# Nanobody designs against a WHG domain-containing protein

The target is a WHG domain-containing protein from the Terrabacteria group.

Target sequence: MAAVNARSVAKALNCSTQPIFSYFSGMDDLKNALDQKAHDVFEQTVSEEAKDCPALEGSSNAYVRFATEQPRLFAHMFLREDGGMQSFGSELAREPMITAEASEKGLDSEKAKRVCEDVMLYAHGLAAMQATGRTNFTQPQIAQRVHEMHEMLLKK

Starting nanobody, numbered sequentially along the chain: QVQLQESGGGLVQAGGSLRLSCAASGRTFNIGLMGWFRKAPGKEREFVAAIILSKDKTYYADSVKGRFAFSRDNAKNTVYLQMNSLKPEDTAVYYCVAAPSAFLLFFGGLMRVYWGQGTQVTVSS

Structure prediction before any mutation:
């Protein structure tokens, strides 16, 4: 965890380093608490954003919103060299979303896979731009951009 | 920590039926996806069915569509897989999976994906 230390965790939790060491039995406990907090915040964001949207667009919008509202947690969770033993890119991890897209849009599985991957790459780019302050889109602007990219990819 | 316990596997003749159960216990994040994957000897692990809870919709792999039915009991944090018209090709260890969302399964990262220990389903010809 070369990128994680007591000061960086204190900033992510918006508190000083001194109380953190008082409440945790070491760096391992601190990293676990950060992971739990990141999970809780992300799950709340997904619940709010995905409720009434196409599955792919709702998930993408939530991803960008999380990056916008919680840029340090976003980086901690998703911008890791080691993948955190949670697999990214496993074909099996993608199948539920690809199956949903194929069903919702009437696509064969190969087209659905391509559309999902490209929308998610686009959402990742938006998320990175938002998290670093290089763009300052509102959430409605994000949703519109995701929707427009999704529609464009469906036409190809 | 979430624990997933599958049950309901066994031996059945082709054309028969089985019902798998998966109960989730322990302290959890909000679960956004629950589903089933299977692993046959000599084959890669394969997606079977899942519910994306934010959509309240269930999705099936083509190989099982029309034969398998997914259901859930939210009060018990339990999902079921009703498997009808079983074929020898359905022989596998069936794993329950739970995750905060399908999105997390797609992007990965530090988010936790929970797998059960598996239950054997054997379909004799």
């Amino acid at each position: 965890m070369a990128a994680v230390n007591a000061r960086s965790v204190a900033k992510a939790l918006n508190c000083s380093t001194q109380p953190i060491f008082s409440y945790f039995s070491g760096m391992d406990d601190l990293k676990n608490a950060l992971d739990q907090k990141a999970h809780d915040v992300f799950e709340q964001t997904v619940s709010e954003e995905a409720k009434d949207c196409p599955a792919l667009e709702g998930s993408s919008n939530a991803y960008v919103r999380f990056a916008t509202e919680q840029p340090r947690l976003f980086a901690h969770m998703f911008l890791r060299e080691d993948g955190g033993m949670q697999s990214f890119g496993s074909e099996l991890a993608r199948e539920p979303m690809i199956t949903a897209e194929a069903s919702e849009k009437g696509l064969d599985s190969e087209k659905a896979k391509r559309v999902c991957e490209d929308v998610m790459l686009y959402a990742h780019g938006l998320a990175a731009m938002q998290a670093t302050g290089r763009t300052n889109f509102t959430q409605p602007q994000i949703a519109q951009r995701v929707h427009e990219m999704h529609e464009m990819l469906l036409k190809k | 920590q979430v624990q997933l316990q599958e049950s309901g596997g066994g031996l059945v003749q082709a054309g028969g039926s089985l019902r798998l159960s998966c109960a989730a216990s322990g302290r959890t994040f909000n679960i956004g996806l629950m589903g089933w994957f299977r692993k046959a000897p000599g084959k890669e692990r394969e997606f079977v069915a899942a519910i994306i809870l934010s959509k309240d919709k269930t999705y099936y792999a083509d190989s099982v569509k029309g034969r398998f039915a997914f259901s859930r009991d939210n009060a018990k944090n339990t999902v079921y897989l009703q498997m009808n018209s079983l074929k020898p090709e359905d022989t596998a260890v069936y794993y329950c999976v739970a995750a905060p969302s399908a999105f997390l399964l797609f992007f990965g990262g530090l988010m936790r994906v929970y797998w059960g220990q598996g239950t054997q389903v054997t379909v004799s010809s």

All structures and effects on binding described here are computed predictions, and none has been measured.

## 1. G109I

The CDR3 swap G109I is predicted to be harmful relative to the starting design, which remains the reference (the best design so far). The binder's Gly109 only grazes target Met77, Phe78 and Gln86, and with isoleucine the binder cannot be placed reliably. The loop may need glycine's small size or backbone freedom here.

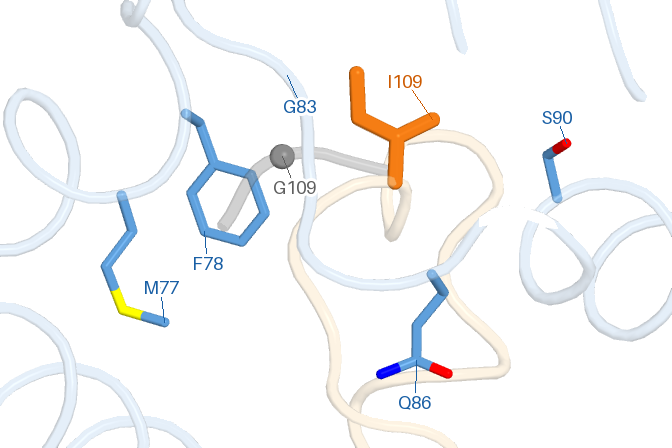
G109I near target Met77, Phe78 and Gln86, with the old residue in gray, the new one in orange and target residues in blue. Dashes in these pictures mark polar contacts in a single prediction; the text counts only contacts that most of the models share.

## 2. F103K

F103K, also in CDR3, is predicted to be harmful and is dropped. Binder Phe103 lies against target Phe42, Ser59, Ser60, Tyr63 and Met120, while the lysine design has no dependable pose. Burying a charge among these uncharged residues is probably costly.

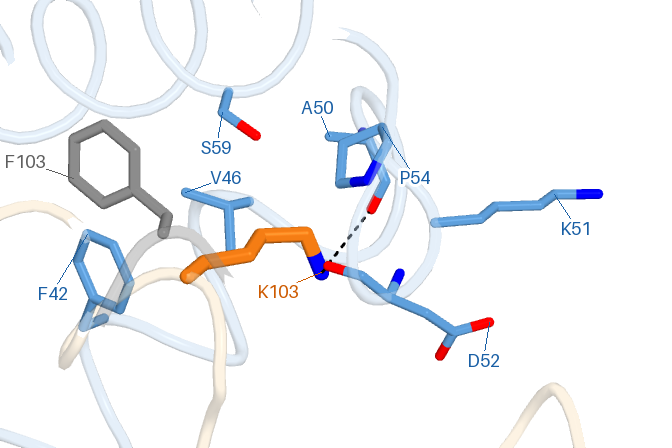
F103K with target residues including Phe42, Val46 and Ser59.

## 3. Y59S and R112Q

Together, Y59S in CDR2 and R112Q in CDR3 are predicted to be harmful, so the reference stands. Binder Tyr59 covers target Thr99, Ala100 and Ser103 and hydrogen-bonds to Glu104, while binder Arg112 bonds to target His39 through its backbone. The new binding mode is uncertain. Losing the aromatic ring is a plausible cause, but the swaps cannot be separated.

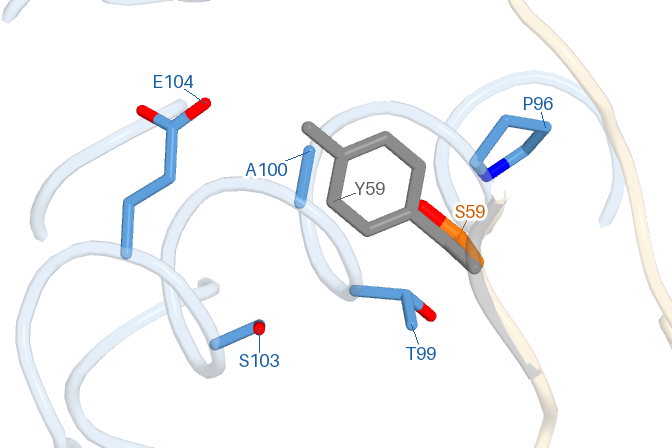
Y59S laid onto the reference pose, near target Thr99, Ala100, Ser103 and Glu104.

## 4. Y59K and F106Y

Pairing Y59K with the CDR3 swap F106Y is predicted to be very harmful, and neither is kept. In the reference, binder Phe106 meets target Arg94, Cys116, Glu117 and Met120. No trustworthy pose emerges after the swaps. The added hydroxyl may be hard to bury, lysine may be a poor substitute for the flat ring of Tyr59, or both.

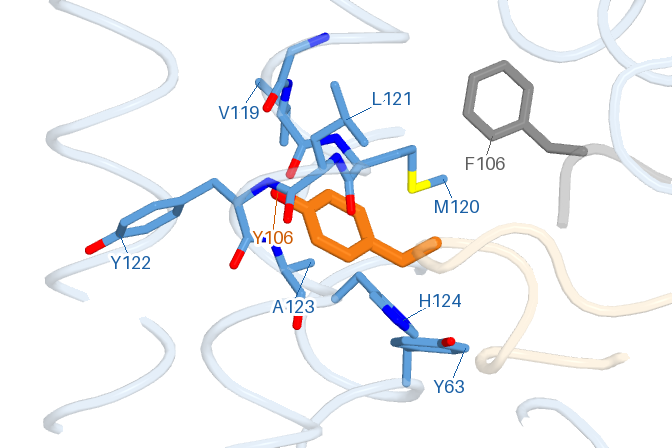
F106Y laid onto the reference pose, with target Tyr63, Met120 and His124.

## 5. Y59S and F107Y

The design combining Y59S with F107Y in CDR3 is predicted to be harmful and is set aside. Binder Phe107 sits among target Tyr63, Phe78, Phe88, Met120 and His124, a largely nonpolar setting where a hydroxyl could lack a partner. The new complex is too uncertain to confirm this, and Y59S could equally be responsible.

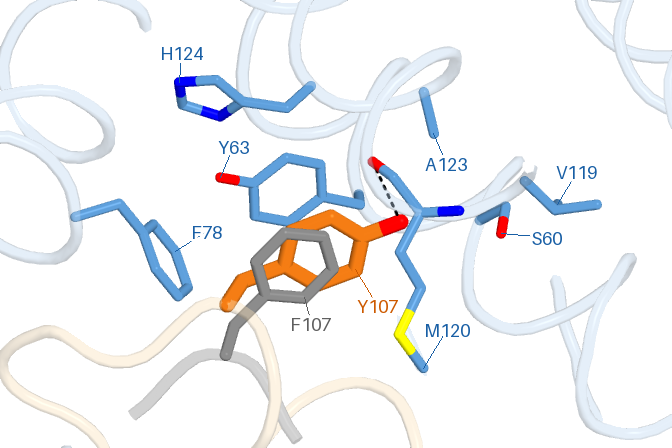
F107Y among target Tyr63, Phe78, Met120 and His124.

## 6. S101T

S101T in CDR3 is predicted to be harmless but brings no clear gain, so the reference is unchanged. Binder Ser101 only brushes target Phe42 and Val46. Threonine rests against both and hydrogen-bonds to target Ser59. Losses nearby may cancel this, as binder Leu105 leaves target Ala93 and binder Phe107 leaves target Tyr63 and Phe78.

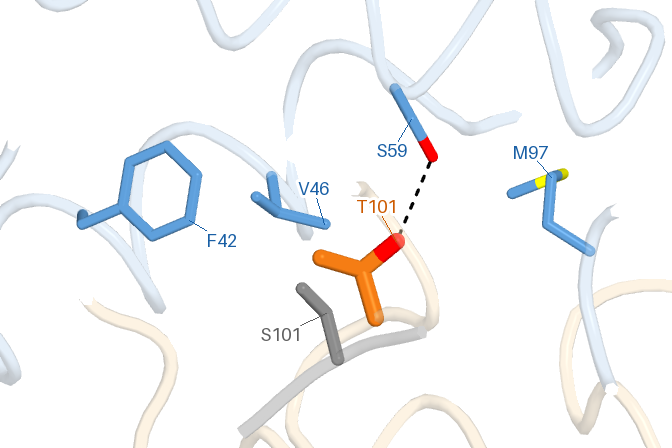
S101T beside target Phe42, Val46 and Ser59.

## 7. F106L

The prediction for F106L is neutral, and phenylalanine stays. Leucine retains the contacts with target Arg94 and Met120 but trades Cys116 and Glu117 for Ala93 and Met97. The pose shifts, taking the binder's framework Phe47 off target Pro96 and Thr99. A smaller hydrophobic residue seems tolerable here, with some rearrangement.

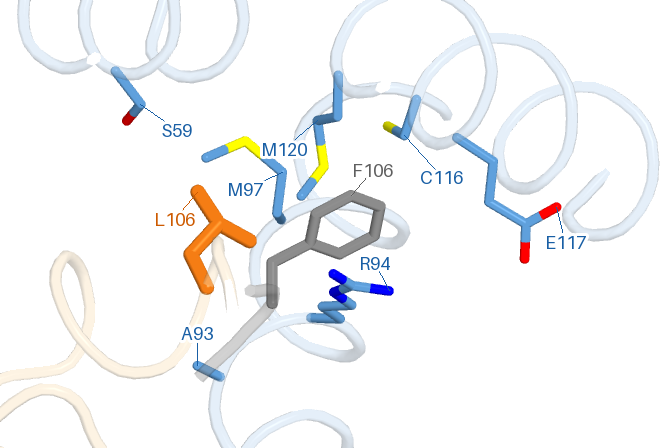
F106L with target Ala93, Arg94, Met97 and Met120.

## 8. L105F

L105F in CDR3 is predicted to make little difference and is not adopted. Binder Leu105 rests on target Ala93, whereas phenylalanine only skims Phe78, Gly89 and Arg94. Binder Phe107 also loses target Tyr63 and Phe78. The larger ring appears to find no snug site, though the contacts do not explain why these losses cost so little.

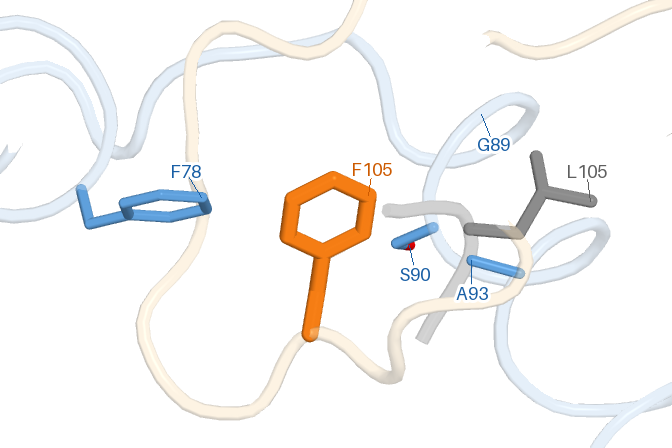
L105F with the old binder laid onto the new pose, near target Phe78, Gly89 and Ala93.

## 9. F103T

F103T is predicted to be very helpful, and this design becomes the reference. Threonine gives up the ring's contacts with target Ser60, Tyr63 and Met120, but fits against Phe42, Val46 and Ser59 and hydrogen-bonds to Ser59. Its neighbors adjust: binder Leu104 reaches target Met77, Leu105 reaches Phe88, and Phe107 reaches Ser59. A smaller, uncharged side chain may let the whole loop seat better, so the gain need not come from the hydrogen bond.

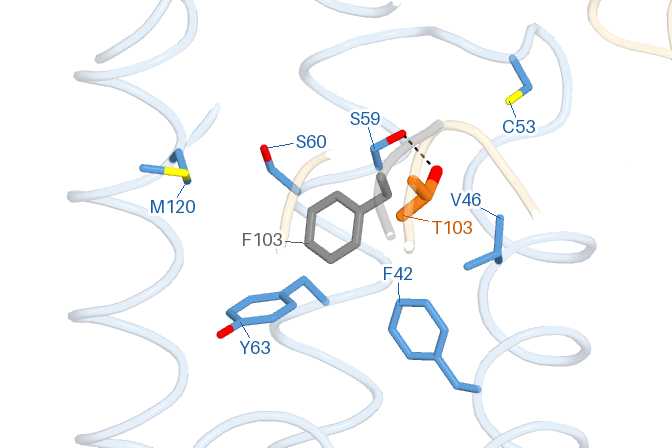
F103T with target Phe42, Val46, Ser59, Tyr63 and Met120.

## 10. Y59F and A102L

Combined, Y59F and the CDR3 swap A102L are predicted to be helpful, and both enter the reference. Binder Ala102 hardly reaches target Met97, while leucine lies against both Pro96 and Met97. Binder Phe59 covers target Pro96, Thr99 and Ala100 but lacks the hydroxyl that bonded to Glu104, which now forms a salt bridge with binder Lys57. Better coverage of this nonpolar patch may explain the gain, though neither swap can be credited alone.

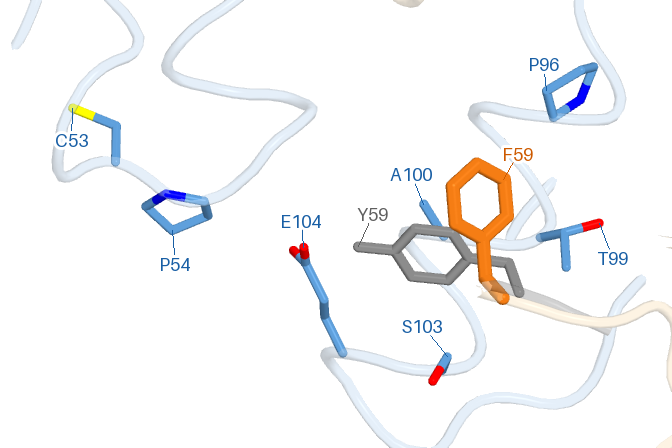
Y59F beside target Pro96, Thr99, Ala100 and Glu104.

## 11. R112Y

R112Y is predicted to be helpful and is carried into the reference. By this stage binder Arg112 only grazes target Asn32, and tyrosine makes no lasting target contact, so direct contacts do not explain the result. The effect may be indirect: binder Phe106 gains a backbone hydrogen bond to target Ser87 and binder Leu110 meets target Ala93, although some other CDR3 contacts disappear.

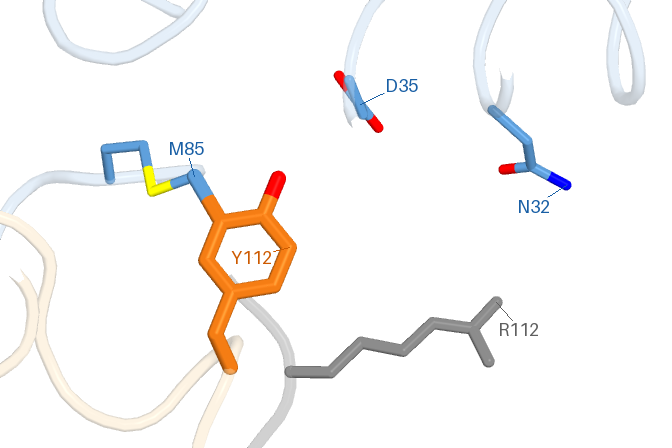
R112Y with target Asn32, Asp35 and Met85.

## 12. K57R and F106M

A harmful effect is predicted for K57R in CDR2 together with F106M, and both are discarded. Binder Arg57 preserves the salt bridge to target Glu104. At binder position 106, methionine retains target Leu56, Met97 and Met120 but loses Arg94, Cys116 and the backbone bond to Ser87. These losses point toward F106M, although this design does not isolate it.

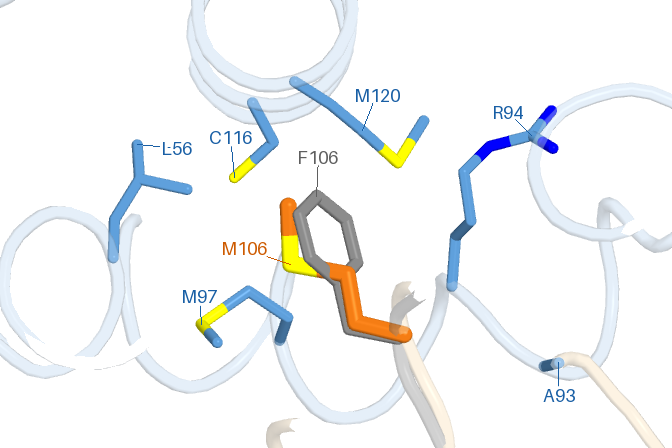
F106M among target Leu56, Arg94, Met97, Cys116 and Met120.

## 13. F107L

On its own, F107L is predicted to be harmful, so the reference keeps Phe107. Leucine still touches target Ser59, Tyr63 and Met120 but exchanges Ser60 and Ala123 for Phe42 and Phe88. Despite some new contacts elsewhere, binder Pro100 loses target His39, Ser101 loses its hydrogen bond to Glu43, and Thr103 loses Phe42. The phenyl ring may fill this site in a way that keeps the rest of the loop aligned.

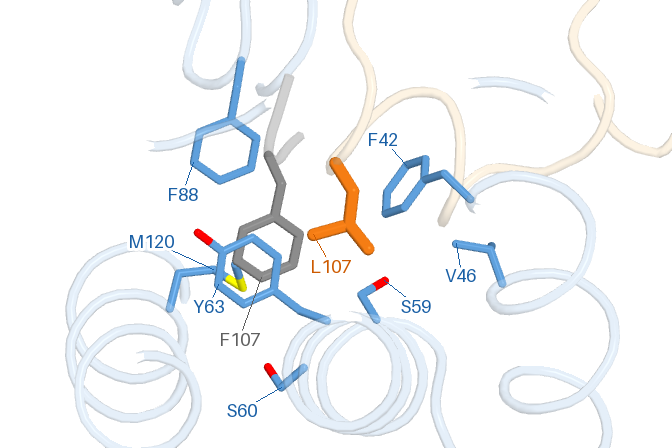
F107L with target Phe42, Ser59, Tyr63, Phe88 and Met120.

## 14. L102R

L102R is predicted to be very harmful and is rejected. Arginine touches target Pro96 and Met97, as leucine does, but the pose shifts. In the binder's framework, Arg45 loses target Leu92 and Phe47 loses target Glu95 and Pro96. Accommodating a long, charged side chain on a nonpolar patch probably displaces the binder.

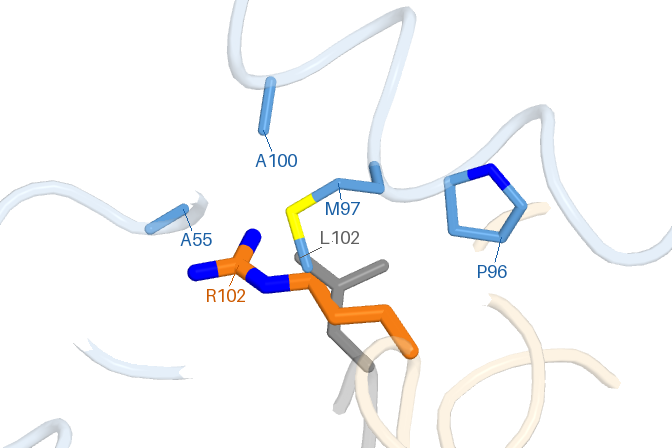
L102R near target Ala55, Pro96, Met97 and Ala100.

## 15. T103A and M111R

The CDR3 swaps T103A and M111R are predicted to be harmless together, with no gain that would change the reference. Binder Ala103 keeps target Phe42, Val46 and Ser59 but loses the hydrogen bond. Where binder Met111 only brushes target Arg80, arginine forms a salt bridge with Asp82 and touches Gly83, while sitting close to the like charge of Arg80. Either the hydrogen bond matters little, or the gains and losses balance.

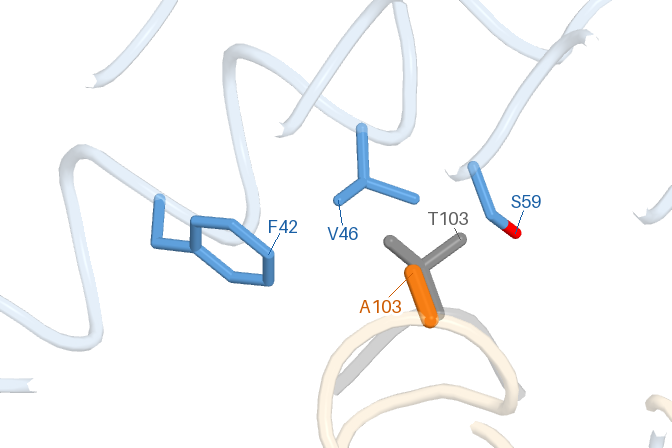
T103A beside target Phe42, Val46 and Ser59.

## 16. S101P and L105N

S101P with L105N is predicted to be very harmful, and neither goes forward. In the reference, binder Ser101 hydrogen-bonds to target Glu43 and binder Leu105 lies against target Ala93 and Pro96. The new design has no reliable placement. Proline removes the hydroxyl and constrains the backbone, while asparagine puts a polar group at a nonpolar contact, so either could be responsible.

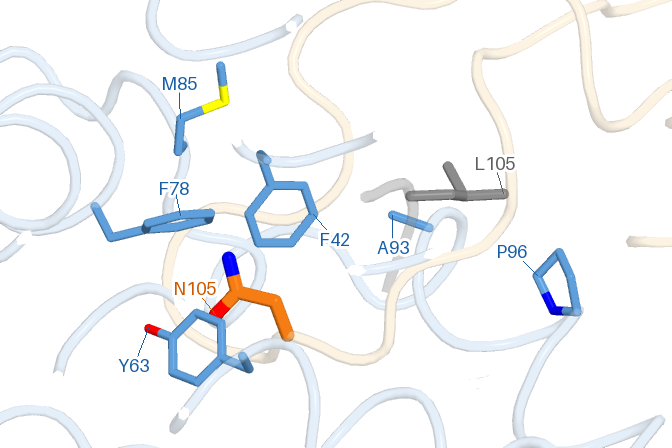
L105N laid onto the reference pose, with target Phe78, Ala93 and Pro96.

## 17. F59Q and P100I

For F59Q plus the CDR3 swap P100I, the predicted effect is very harmful, and the reference holds. Binder Gln59 abandons the ring's site on target Pro96, Thr99 and Ala100 and merely skims Leu92. Binder Ile100 keeps proline's contact with target Glu43 but loses His39. The pose shifts, breaking binder Lys57's salt bridge to target Glu104 and binder Phe106's backbone bond to target Ser87. Losing the aromatic surface, proline's rigidity or both could account for this.

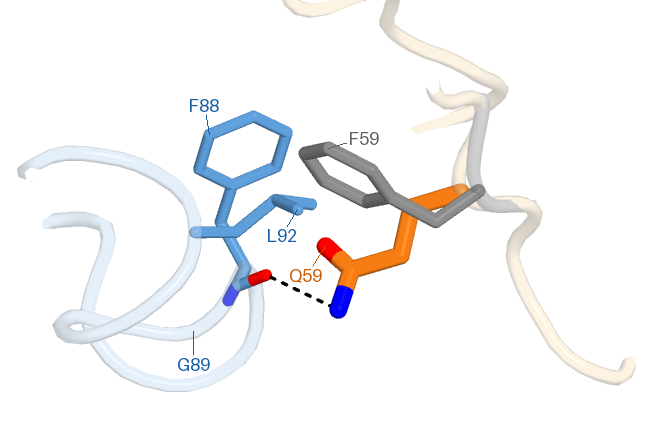
F59Q with the old binder laid onto the new pose, near target Phe88, Gly89 and Leu92.

## 18. K57Q and Y112R

K57Q and Y112R are jointly predicted to be harmful and are not kept. Binder Gln57 replaces the salt bridge to target Glu104 with a hydrogen bond. Neither residue at binder position 112 holds a target contact, but binder Phe106 loses its bond to target Ser87, and binder Leu110 moves from target Ala93 back to His76 and Met77. This undoes the contacts gained in design 11, suggesting that Y112R contributes, and the lost charge at 57 may matter too.

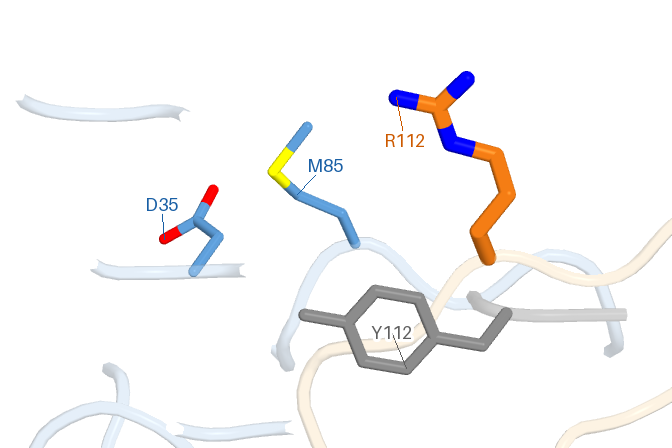
Y112R with target Asp35 and Met85.

## The final design and what the target favors

The best design overall is design 11, which carries Y59F, A102L, F103T and R112Y. It is predicted to be far better than the start, and its interface is modelled with confidence.

Final sequence: QVQLQESGGGLVQAGGSLRLSCAASGRTFNIGLMGWFRKAPGKEREFVAAIILSKDKTFYADSVKGRFAFSRDNAKNTVYLQMNSLKPEDTAVYYCVAAPSLTLLFFGGLMYVYWGQGTQVTVSS

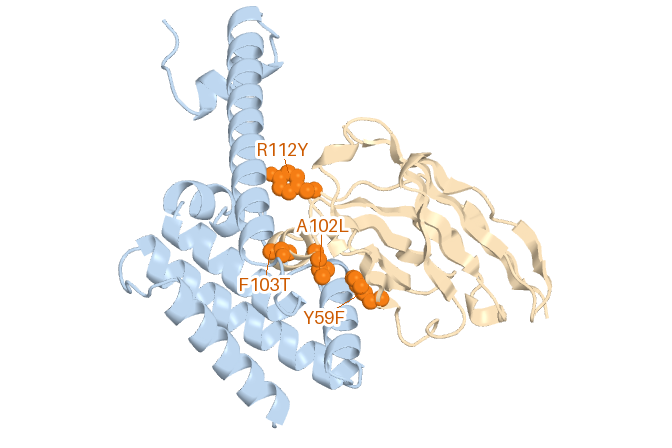
The final complex, with the target in pale blue, the binder in pale orange and the side chains that differ from the start as orange spheres.

The predictions favor a largely hydrophobic CDR3 with side chains sized to their sites. The clearest preference is for a small, uncharged residue at binder position 103, against target Phe42, Val46 and Ser59. Threonine does far better than phenylalanine, and alanine holds up when paired with M111R. Position 107 favors phenylalanine against target Tyr63 and Met120. Phenylalanine also suits 106, although leucine is tolerated there in the starting design. Leucines at 102, 104, 105 and 110 cover further nonpolar surface, while Pro100 and Ser101 meet the target helix bearing His39 and Glu43.

Outside CDR3, the predictions favor an aromatic ring at binder position 59 over target Pro96, Thr99 and Ala100, with a positive charge at 57 facing target Glu104. The binder's framework Phe37, Arg45 and Phe47 add contacts from target Leu92 to Thr99. Back in CDR3, tyrosine is preferred to arginine at 112, apparently for indirect reasons.

The predictions argue against lysine at binder position 103, arginine at 102, leucine at 107 and isoleucine in place of Gly109. Polar, nonaromatic residues at 59, tyrosine at 106 or 107, methionine at 106, and P100I, S101P and L105N also look best avoided, though that evidence comes only from paired swaps.